The target is an ankyrin repeat domain-containing protein from Shewanella.

Target sequence: MNLQLKALKAIYDKKPHLVAKYISAGLTGNLLNFKDGVLLRAAITSNQPEIAKAILNAGANGFVLKGEAYAAAFKQNNPALIEIMRDWAERNPSELNTIPGLGRKLGLDSVESEV

Starting antibody Fv, with VH and VL each numbered sequentially: VH: EVQLVESGGGLVQPGGSLRLSCAASGFTLSSFAMNWVRQAPGKGLEWVGEIKTKVKNYTTHYAESVKGRFTISRDDSKNSLYLQMNSLKTEDTAVYYCARAGVGGSSIDSGDWGKPPWGQGTTVTVSS VL: DIVMTQTPLSLSVTPGQPASISCKSSQSLVASDGDTLLNWVLQKPGQSPQRLIYELSNRFSGVPDRFSGSGSGTDFTLKISRVEAEDVGVYYCMQNVRLHTFGQGTKLEIK

Predicted structure:
């Protein structure tokens, strides 16, 4: 079983230390984005902010599927998840403004239209 | 825990000025757009204006009733929001609240999940 | 500006009975991302306003599930399935599609 599938199993088993181990073993960068970012989306839908943070810090794309990871984080309604996703979005400002409604959902805007 | 503490209200004559402050704690002010909302005695809620974050170039917007007279500013290093009110009118008499932009798509956030709402407000009375 | 109109402006309800508050907007509240930017807040007697519902139908944490929001692009309803004494206060709808506008408020009282 490759590191990507091992990490996915570790997320479902809620074993963050295994995810960290696989990241240290080379599961970083674009390898984390396989299957439309399934690792990040699984961490979010299972409400595991520590794992989501580790995956993002290891180089995963927080904007997978045009921001669907953010929609999943908002459904969880967990402030820790939302903060982690906001911090990532603020470090990637150029794409932030191209995703409809994301600034508003992150608290960076309070309105849809300014005029 | 998140708190917003408004201050600087008082009694002032028409044509006068006041500066309101909002001290934020329990969250990083610089990450959020901020708003002022007011409520005249016996009346409903009225939005006053907003100021956005550094990522949004600190852009401000105001309700028409206060445009040109009120100025919103922020000092993120002090976790503080301000409302400068000039050329005050009797119709500006109200309790003034500061508020954070809502995470999850709400426009005005009263706080984190399970926490108390925004602050108690500060009262401005404009009277001869 | 988007005008928000609430009906009724006052409502008296027997405890345990349902309540319904209508809010109409002068323009569609559907945003470019498909969400409906209609919110509900409650101001209990002697308190600062508190949030109930955002984006049409999402309850804030701690809000009892007897509160529900629904509607379309311009017509919205807040329902309370069984009114309790703690529900007294003034309910406001509010839009954030273009700036921010509150409705006039609906005062809920126990009969």
């Amino acid at each position: 079983m490759n590191l990507q599938l091992k990490a996915l199993k570790a997320i479902y088993d809620k074993k963050p230390h295994l995810v960290a181990k696989y990241i240290s073993a080379g599961l970083t960068g674009n390898l984390l984005n396989f299957k439309d970012g399934v690792l990040l989306r699984a961490a979010i839908t299972s409400n595991q902010p520590e794992i989501a943070k580790a995956i993002l810090n290891a180089g995963a794309n927080g904007f997978v599927l045009k921001g669907e990871a953010y929609a999943a984080a908002f459904k969880q309604n967990n402030p820790a998840l939302i903060e982690i996703m906001r911090d990532w979005a603020e470090r990637n400002p150029s794409e932030l403004n191209t995703i409809p409604g994301l600034g508003r959902k992150l608290g960076l805007d309070s309105v849809e239209s300014e005029v | 825990e998140v708190q917003l503490v408004e201050s600087g209200g008082g009694l002032v004559q028409p044509g006068g000025s006041l500066r309101l402050s909002c001290a934020a704690s329990g969250f990083t002010l610089s990450s959020f757009a901020m708003n002022w909302v007011r409520q005249a005695p016996g009346k409903g809620l009225e939005w006053v204006g907003e100021i956005k974050t550094k990522v949004k170039n600190y852009t401000t917007h105001y309700a028409e009733s206060v445009k040109g007279r009120f100025t919103i500013s922020r000092d993120d290093s002090k976790n503080s929001l301000y409302l400068q009110m000039n050329s005050l009118k009797t119709e500006d008499t109200a309790v003034y609240y500061c508020a954070r932009a809502g995470v999850g798509g709400s426009s005005i956030d009263s706080g984190d999940w399970g926490k108390p709402p925004w602050g108690q407000g500060t009262t401005v009375t404009v009277s001869s | 500006d988007i005008v928000m109109t609430q009906t009724p402006l006052s409502l008296s309800v027997t405890p345990g009975q349902p309540a319904s508050i209508s809010c109409k907007s002068s323009q569609s509240l559907v945003a470019s991302d498909g969400d409906t930017l209609l919110n509900w807040v409650l101001q209990k007697p002697g308190q600062s306003p508190q949030r109930l519902i955002y984006e049409l139908s999402n309850r804030f944490s701690g809000v009892p599930d007897r509160f529900s929001g629904s509607g379309s692009g311009t017509d919205f309803t807040l329902k309370i399935s069984r009114v309790e004494a703690e529900d007294v206060g003034v309910y406001y709808c509010m839009q954030n599609v273009r700036l921010h506008t509150f409705g006039q408020g609906t005062k809920l009282e126990i009969k």

All structures and changes in binding described here are computational predictions, and none has been confirmed by measurement.

## Candidate 1: VH Thr53→Ile

VH Thr53, in CDR-H2, rests against target Leu108. In this binder, Thr53→Ile is not predicted to alter binding. Isoleucine, also branched at its β-carbon, touches the same leucine and apparently serves equally well in this setting. The starting sequence remains the working design.

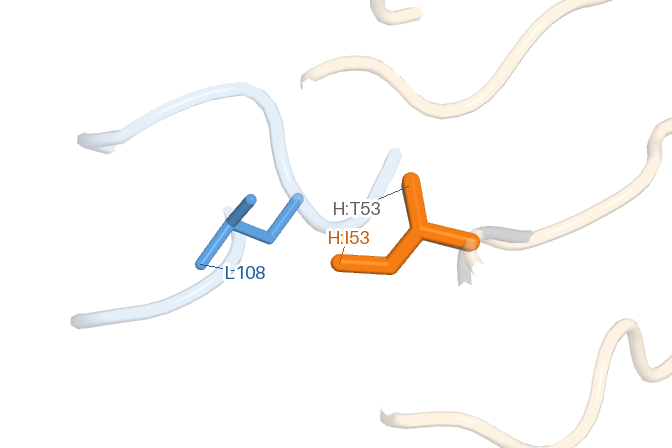
VH Thr53→Ile beside target Leu108, with the old side chain overlaid in gray, the new one in orange and the target in blue. Here and below, any dashes link polar atoms that lie close in one sampled model; some don't hold up in repeat predictions, and the text doesn't count them.

## Candidate 2: VH Ser31→Gln

VH Ser31, in CDR-H1, only grazes target Arg86, Glu90, Gly107 and Leu108. When it comes to Ser31→Gln, modelled binding stays where it was. The longer glutamine reaches target Arg86, but this contact seems to add little, and serine is retained.

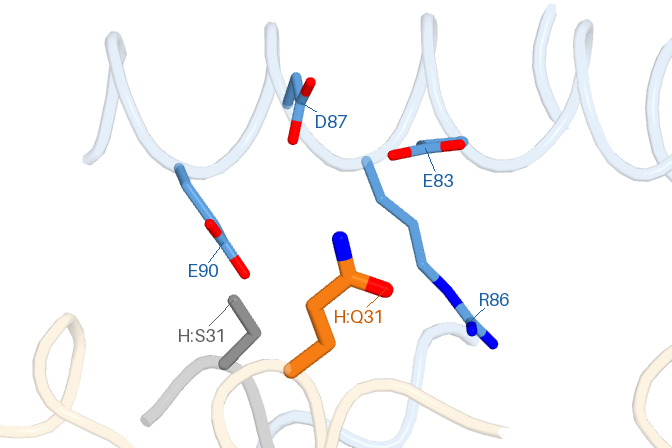
VH Ser31→Gln with target Glu83, Arg86, Asp87 and Glu90.

## Candidate 3: VH Lys52→Arg

VH Lys52, in CDR-H2, forms salt bridges with target Asp109 and Glu114. The Lys52→Arg change seems to do nothing for predicted binding. Arginine preserves both bridges, which suggests that either positive side chain suits this acidic pair. Lysine stays.

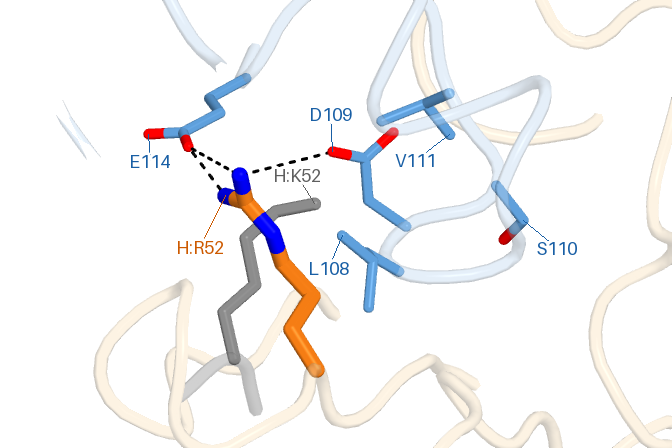
VH Lys52→Arg near target Asp109, Ser110 and Glu114.

## Candidate 4: VH Ala33→Trp

VH Ala33, in CDR-H1, lies against target Asp109 and shares a backbone hydrogen bond with target Gly107. The binding prediction for Ala33→Trp is a large loss. The complex cannot be modelled reliably, so its contacts are unknown. Plausibly, the closely paired backbones leave no room for an indole ring. Alanine is kept.

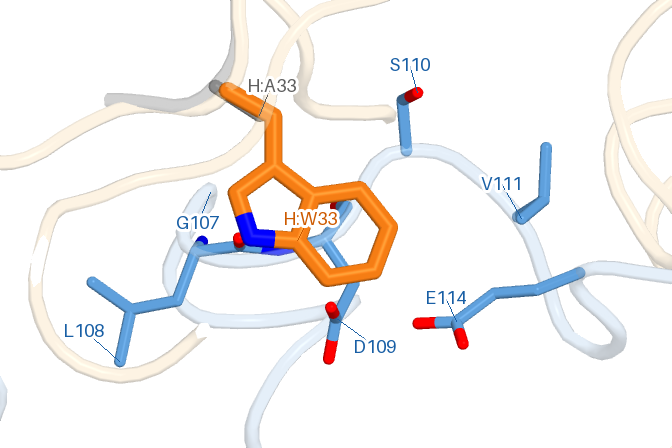
VH Ala33→Trp superimposed on the working design's pose, near target Gly107, Asp109 and Ser110.

## Candidate 5: VH Ile108→Ser

VH Ile108, in CDR-H3, has no persistent contact with the target. As a result of Ile108→Ser, predicted affinity is gained. Serine makes no lasting contact either, but nearby VH Val103 now packs against target Lys105 and pairs with its backbone, while VH Ala101 leaves target Gly107. The benefit is probably indirect, with the small polar residue letting the loop settle differently. Serine enters the working design.

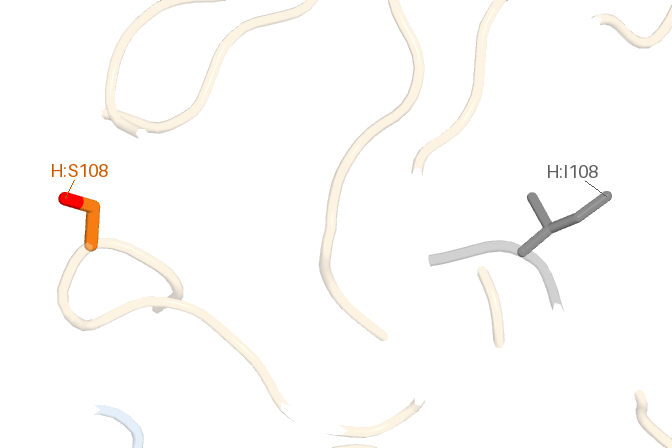
VH Ile108→Ser, with no target residue near enough to be shown.

## Candidate 6: VH Ala101→Arg

VH Ala101, also in CDR-H3, sits against target Ser110. In this binder, Ala101→Arg is predicted to reduce binding. Arginine touches target Gly107 but brings its positive charge close to target Arg86. VH Val103 and Gly104 lose their backbone hydrogen bonds to target Lys105, although VH Ser108 gains a bond to that residue. Repulsion and a disturbed loop are the likely costs, and the mutation is dropped.

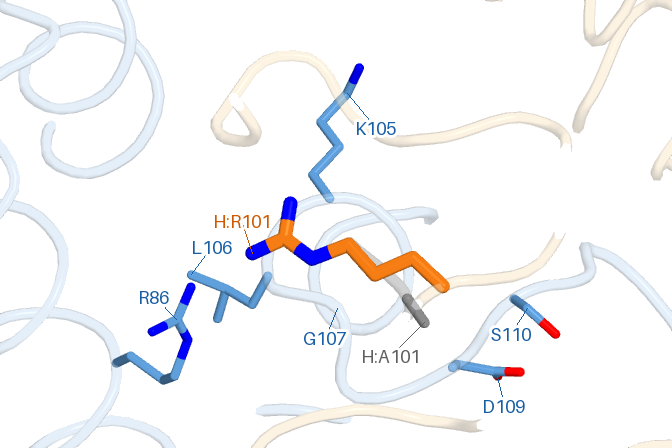
VH Ala101→Arg with target Arg86, Lys105, Gly107 and Ser110.

## Candidate 7: VH Lys56→Tyr

VH Lys56, in CDR-H2, makes a hydrogen bond to target Asn97 and a salt bridge with target Asp109. With Lys56→Tyr, computed binding gets better. Tyrosine gives up those polar links and lies across target Leu96, Leu108 and Asp109. Covering the leucines with an aromatic ring is probably worth more than the salt bridge, whose charges can also be satisfied by water. Tyrosine is carried forward.

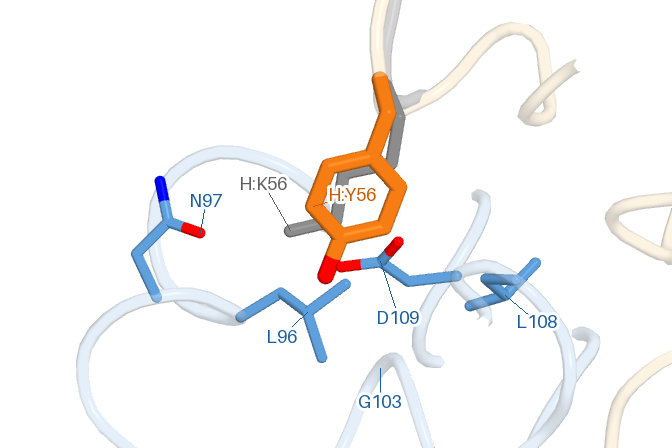
VH Lys56→Tyr with target Leu96, Asn97, Leu108 and Asp109.

## Candidate 8: VL Val97→Arg

VL Val97, in CDR-L3, touches target Glu112 and pairs its backbone with those of target Glu112 and Ser113. The Val97→Arg change appears to leave predicted binding about the same. Arginine keeps the Glu112 packing and the Ser113 pairing but loses the backbone bond to Glu112. It forms no salt bridge with the glutamate, so its charge may go unused. The working design is unchanged.

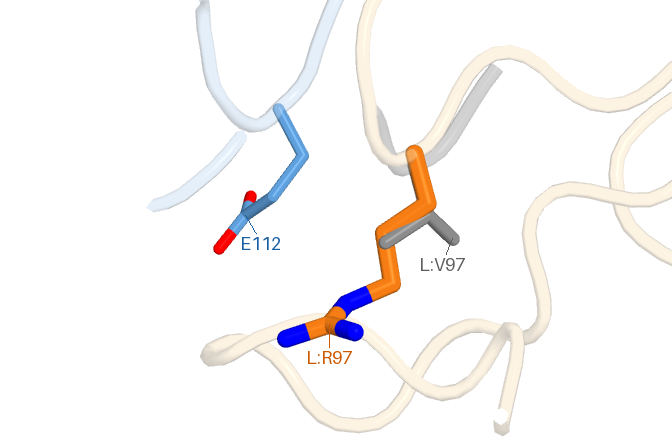
VL Val97→Arg beside target Glu112.

## Candidate 9: VH Tyr56→Ser

VH Tyr56 covers target Leu96, Leu108 and Asp109. The prediction for Tyr56→Ser is a large loss of binding. Serine hydrogen-bonds to Asp109 but reaches neither leucine, and VH Thr53 loses a hydrogen bond to the backbone of target Leu108. A hydroxyl alone seems unable to replace the ring, so tyrosine stays.

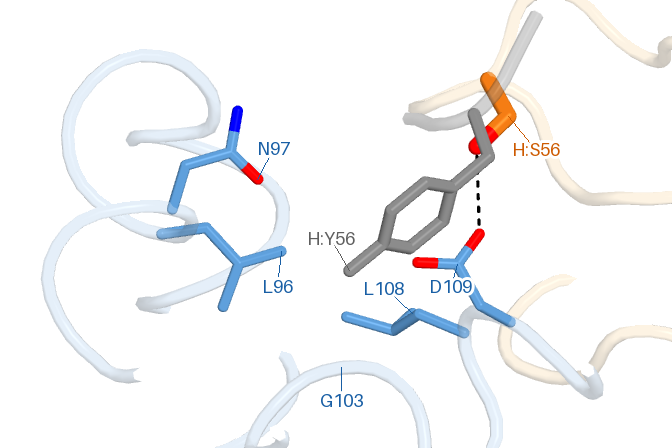
VH Tyr56→Ser with target Leu96, Leu108 and Asp109.

## Candidate 10: VH Thr53→Ile alongside Tyr56

In the working design, VH Thr53 both touches target Leu108 and hydrogen-bonds to its backbone. As a result of Thr53→Ile, much predicted affinity is lost. Isoleucine still touches the leucine but has no hydroxyl for the bond, and VH Tyr56 loses contact with target Leu96.

The same mutation is neutral in candidate 1, where neither that bond nor the tyrosine is present. Threonine may therefore help position the loop for the ring, which would explain why its value depends on its neighbours. It is retained.

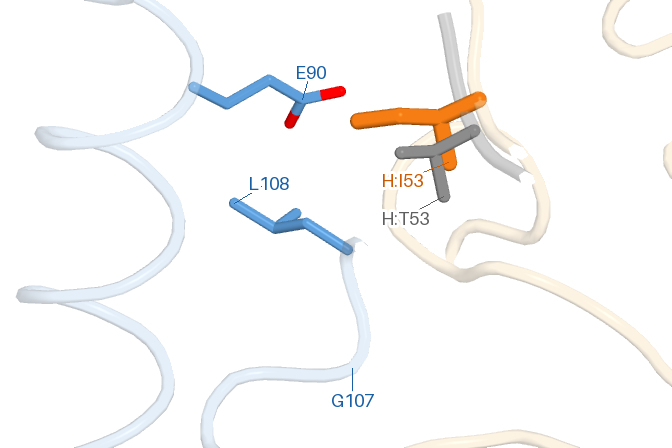
VH Thr53→Ile with target Glu90, Gly107 and Leu108.

## Candidate 11: VH Thr53→Leu

Leucine next replaces the threonine that bonds to target Leu108. In this binder, Thr53→Leu is expected to reduce binding sharply. Packing against Leu108 survives, but the hydrogen bond disappears, as does the contact between VH Tyr56 and target Leu96. VH Ser31 also loses its hydrogen bond to target Glu90. Similar results with differently shaped hydrophobic residues point to the missing hydroxyl, though added bulk may contribute. Threonine stays.

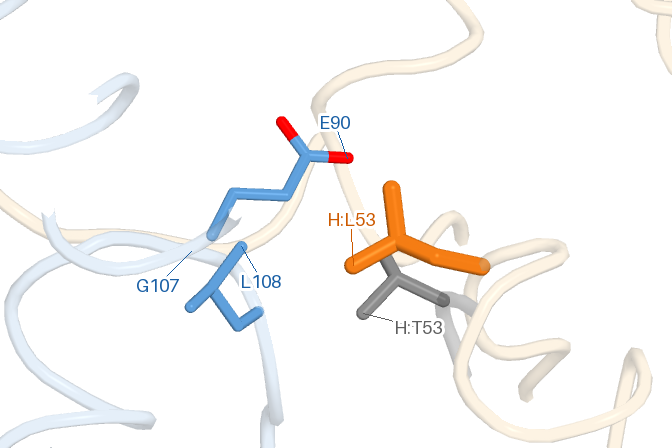
VH Thr53→Leu with target Glu90, Gly107 and Leu108.

## Candidate 12: VH Tyr56→Asn

Here a small amide replaces the ring lying on target Leu96, Leu108 and Asp109. When it comes to Tyr56→Asn, modelled binding gets far worse. Asparagine hydrogen-bonds to the backbone of target Leu108, but this apparently cannot repay the lost packing. The mutation is set aside.

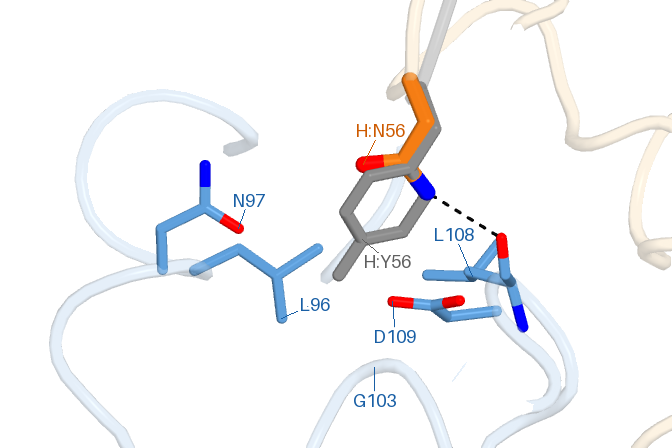
VH Tyr56→Asn with target Leu96, Leu108 and Asp109.

## Candidate 13: VL Val97→Asn

VL Val97 still runs alongside target Glu112 and Ser113, bonded backbone to backbone. The Val97→Asn change is predicted to help binding. Asparagine touches Glu112 and pairs with the Ser113 backbone just as arginine does, so its own contacts do not explain the gain. Elsewhere, VH Val55 meets target Leu108 and VL His100 packs against target Ser110, although the latter also happens with arginine. Asparagine joins the working design.

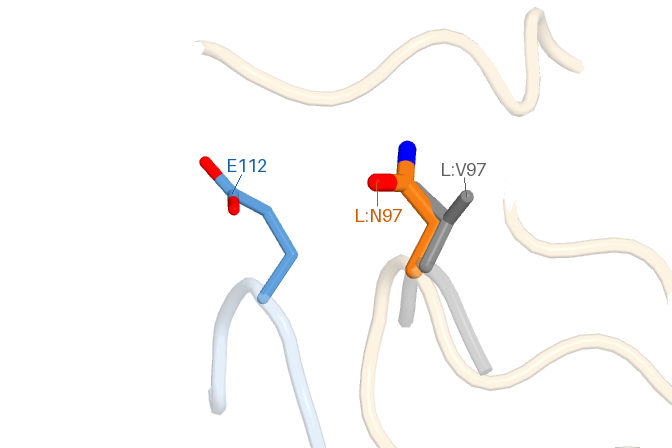
VL Val97→Asn beside target Glu112.

## Candidate 14: VH Tyr56→Ser alongside VL Asn97

VH Tyr56 continues to span target Leu96, Leu108 and Asp109. The computed result for Tyr56→Ser is again a large loss of binding. Serine offers only a hydrogen bond to Asp109, while target Leu108 loses both its bond to VH Thr53 and its contact with VH Val55. The ring thus seems to support neighbouring CDR-H2 contacts as well as making its own. Tyrosine is kept.

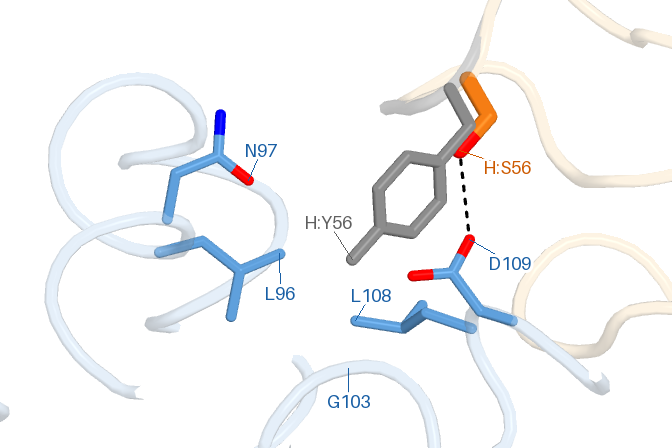
VH Tyr56→Ser near target Leu96, Asn97, Leu108 and Asp109.

## The final design and the target's preferences

Candidate 13 is the best overall. It combines VH Ile108→Ser, VH Lys56→Tyr and VL Val97→Asn, and is predicted to bind far better than the starting Fv.

Final sequences: VH: EVQLVESGGGLVQPGGSLRLSCAASGFTLSSFAMNWVRQAPGKGLEWVGEIKTKVYNYTTHYAESVKGRFTISRDDSKNSLYLQMNSLKTEDTAVYYCARAGVGGSSSDSGDWGKPPWGQGTTVTVSS VL: DIVMTQTPLSLSVTPGQPASISCKSSQSLVASDGDTLLNWVLQKPGQSPQRLIYELSNRFSGVPDRFSGSGSGTDFTLKISRVEAEDVGVYYCMQNNRLHTFGQGTKLEIK

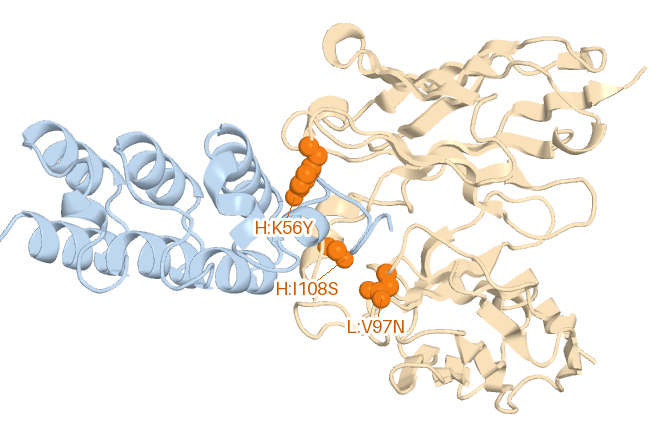
The whole final complex, with the target in pale blue, the Fv in pale orange and the mutated side chains as orange spheres.

The predictions favor a binder that follows the target loop from Gly107 to Val115, pairing with its backbone through VH Ala33 and VL Asn96, Asn97 and Leu99. Complementary charges accompany these bonds: lysine or arginine at VH 52 faces target Asp109 and Glu114, while the acidic VL Asp33, Asp35 and Glu55, not varied here, gather around target Arg104 and Lys105.

At VH 56 the predictions favor tyrosine's ring covering target Leu96 and Leu108, supported by a hydrogen-bonding threonine at VH 53. They also favor small polar residues, serine at VH 108 and asparagine at VL 97, for less certain reasons. They disfavor great bulk at VH 33, a long positive side chain at VH 101, small polar residues at VH 56 and, once the tyrosine is in place, hydrophobic replacements for VH Thr53.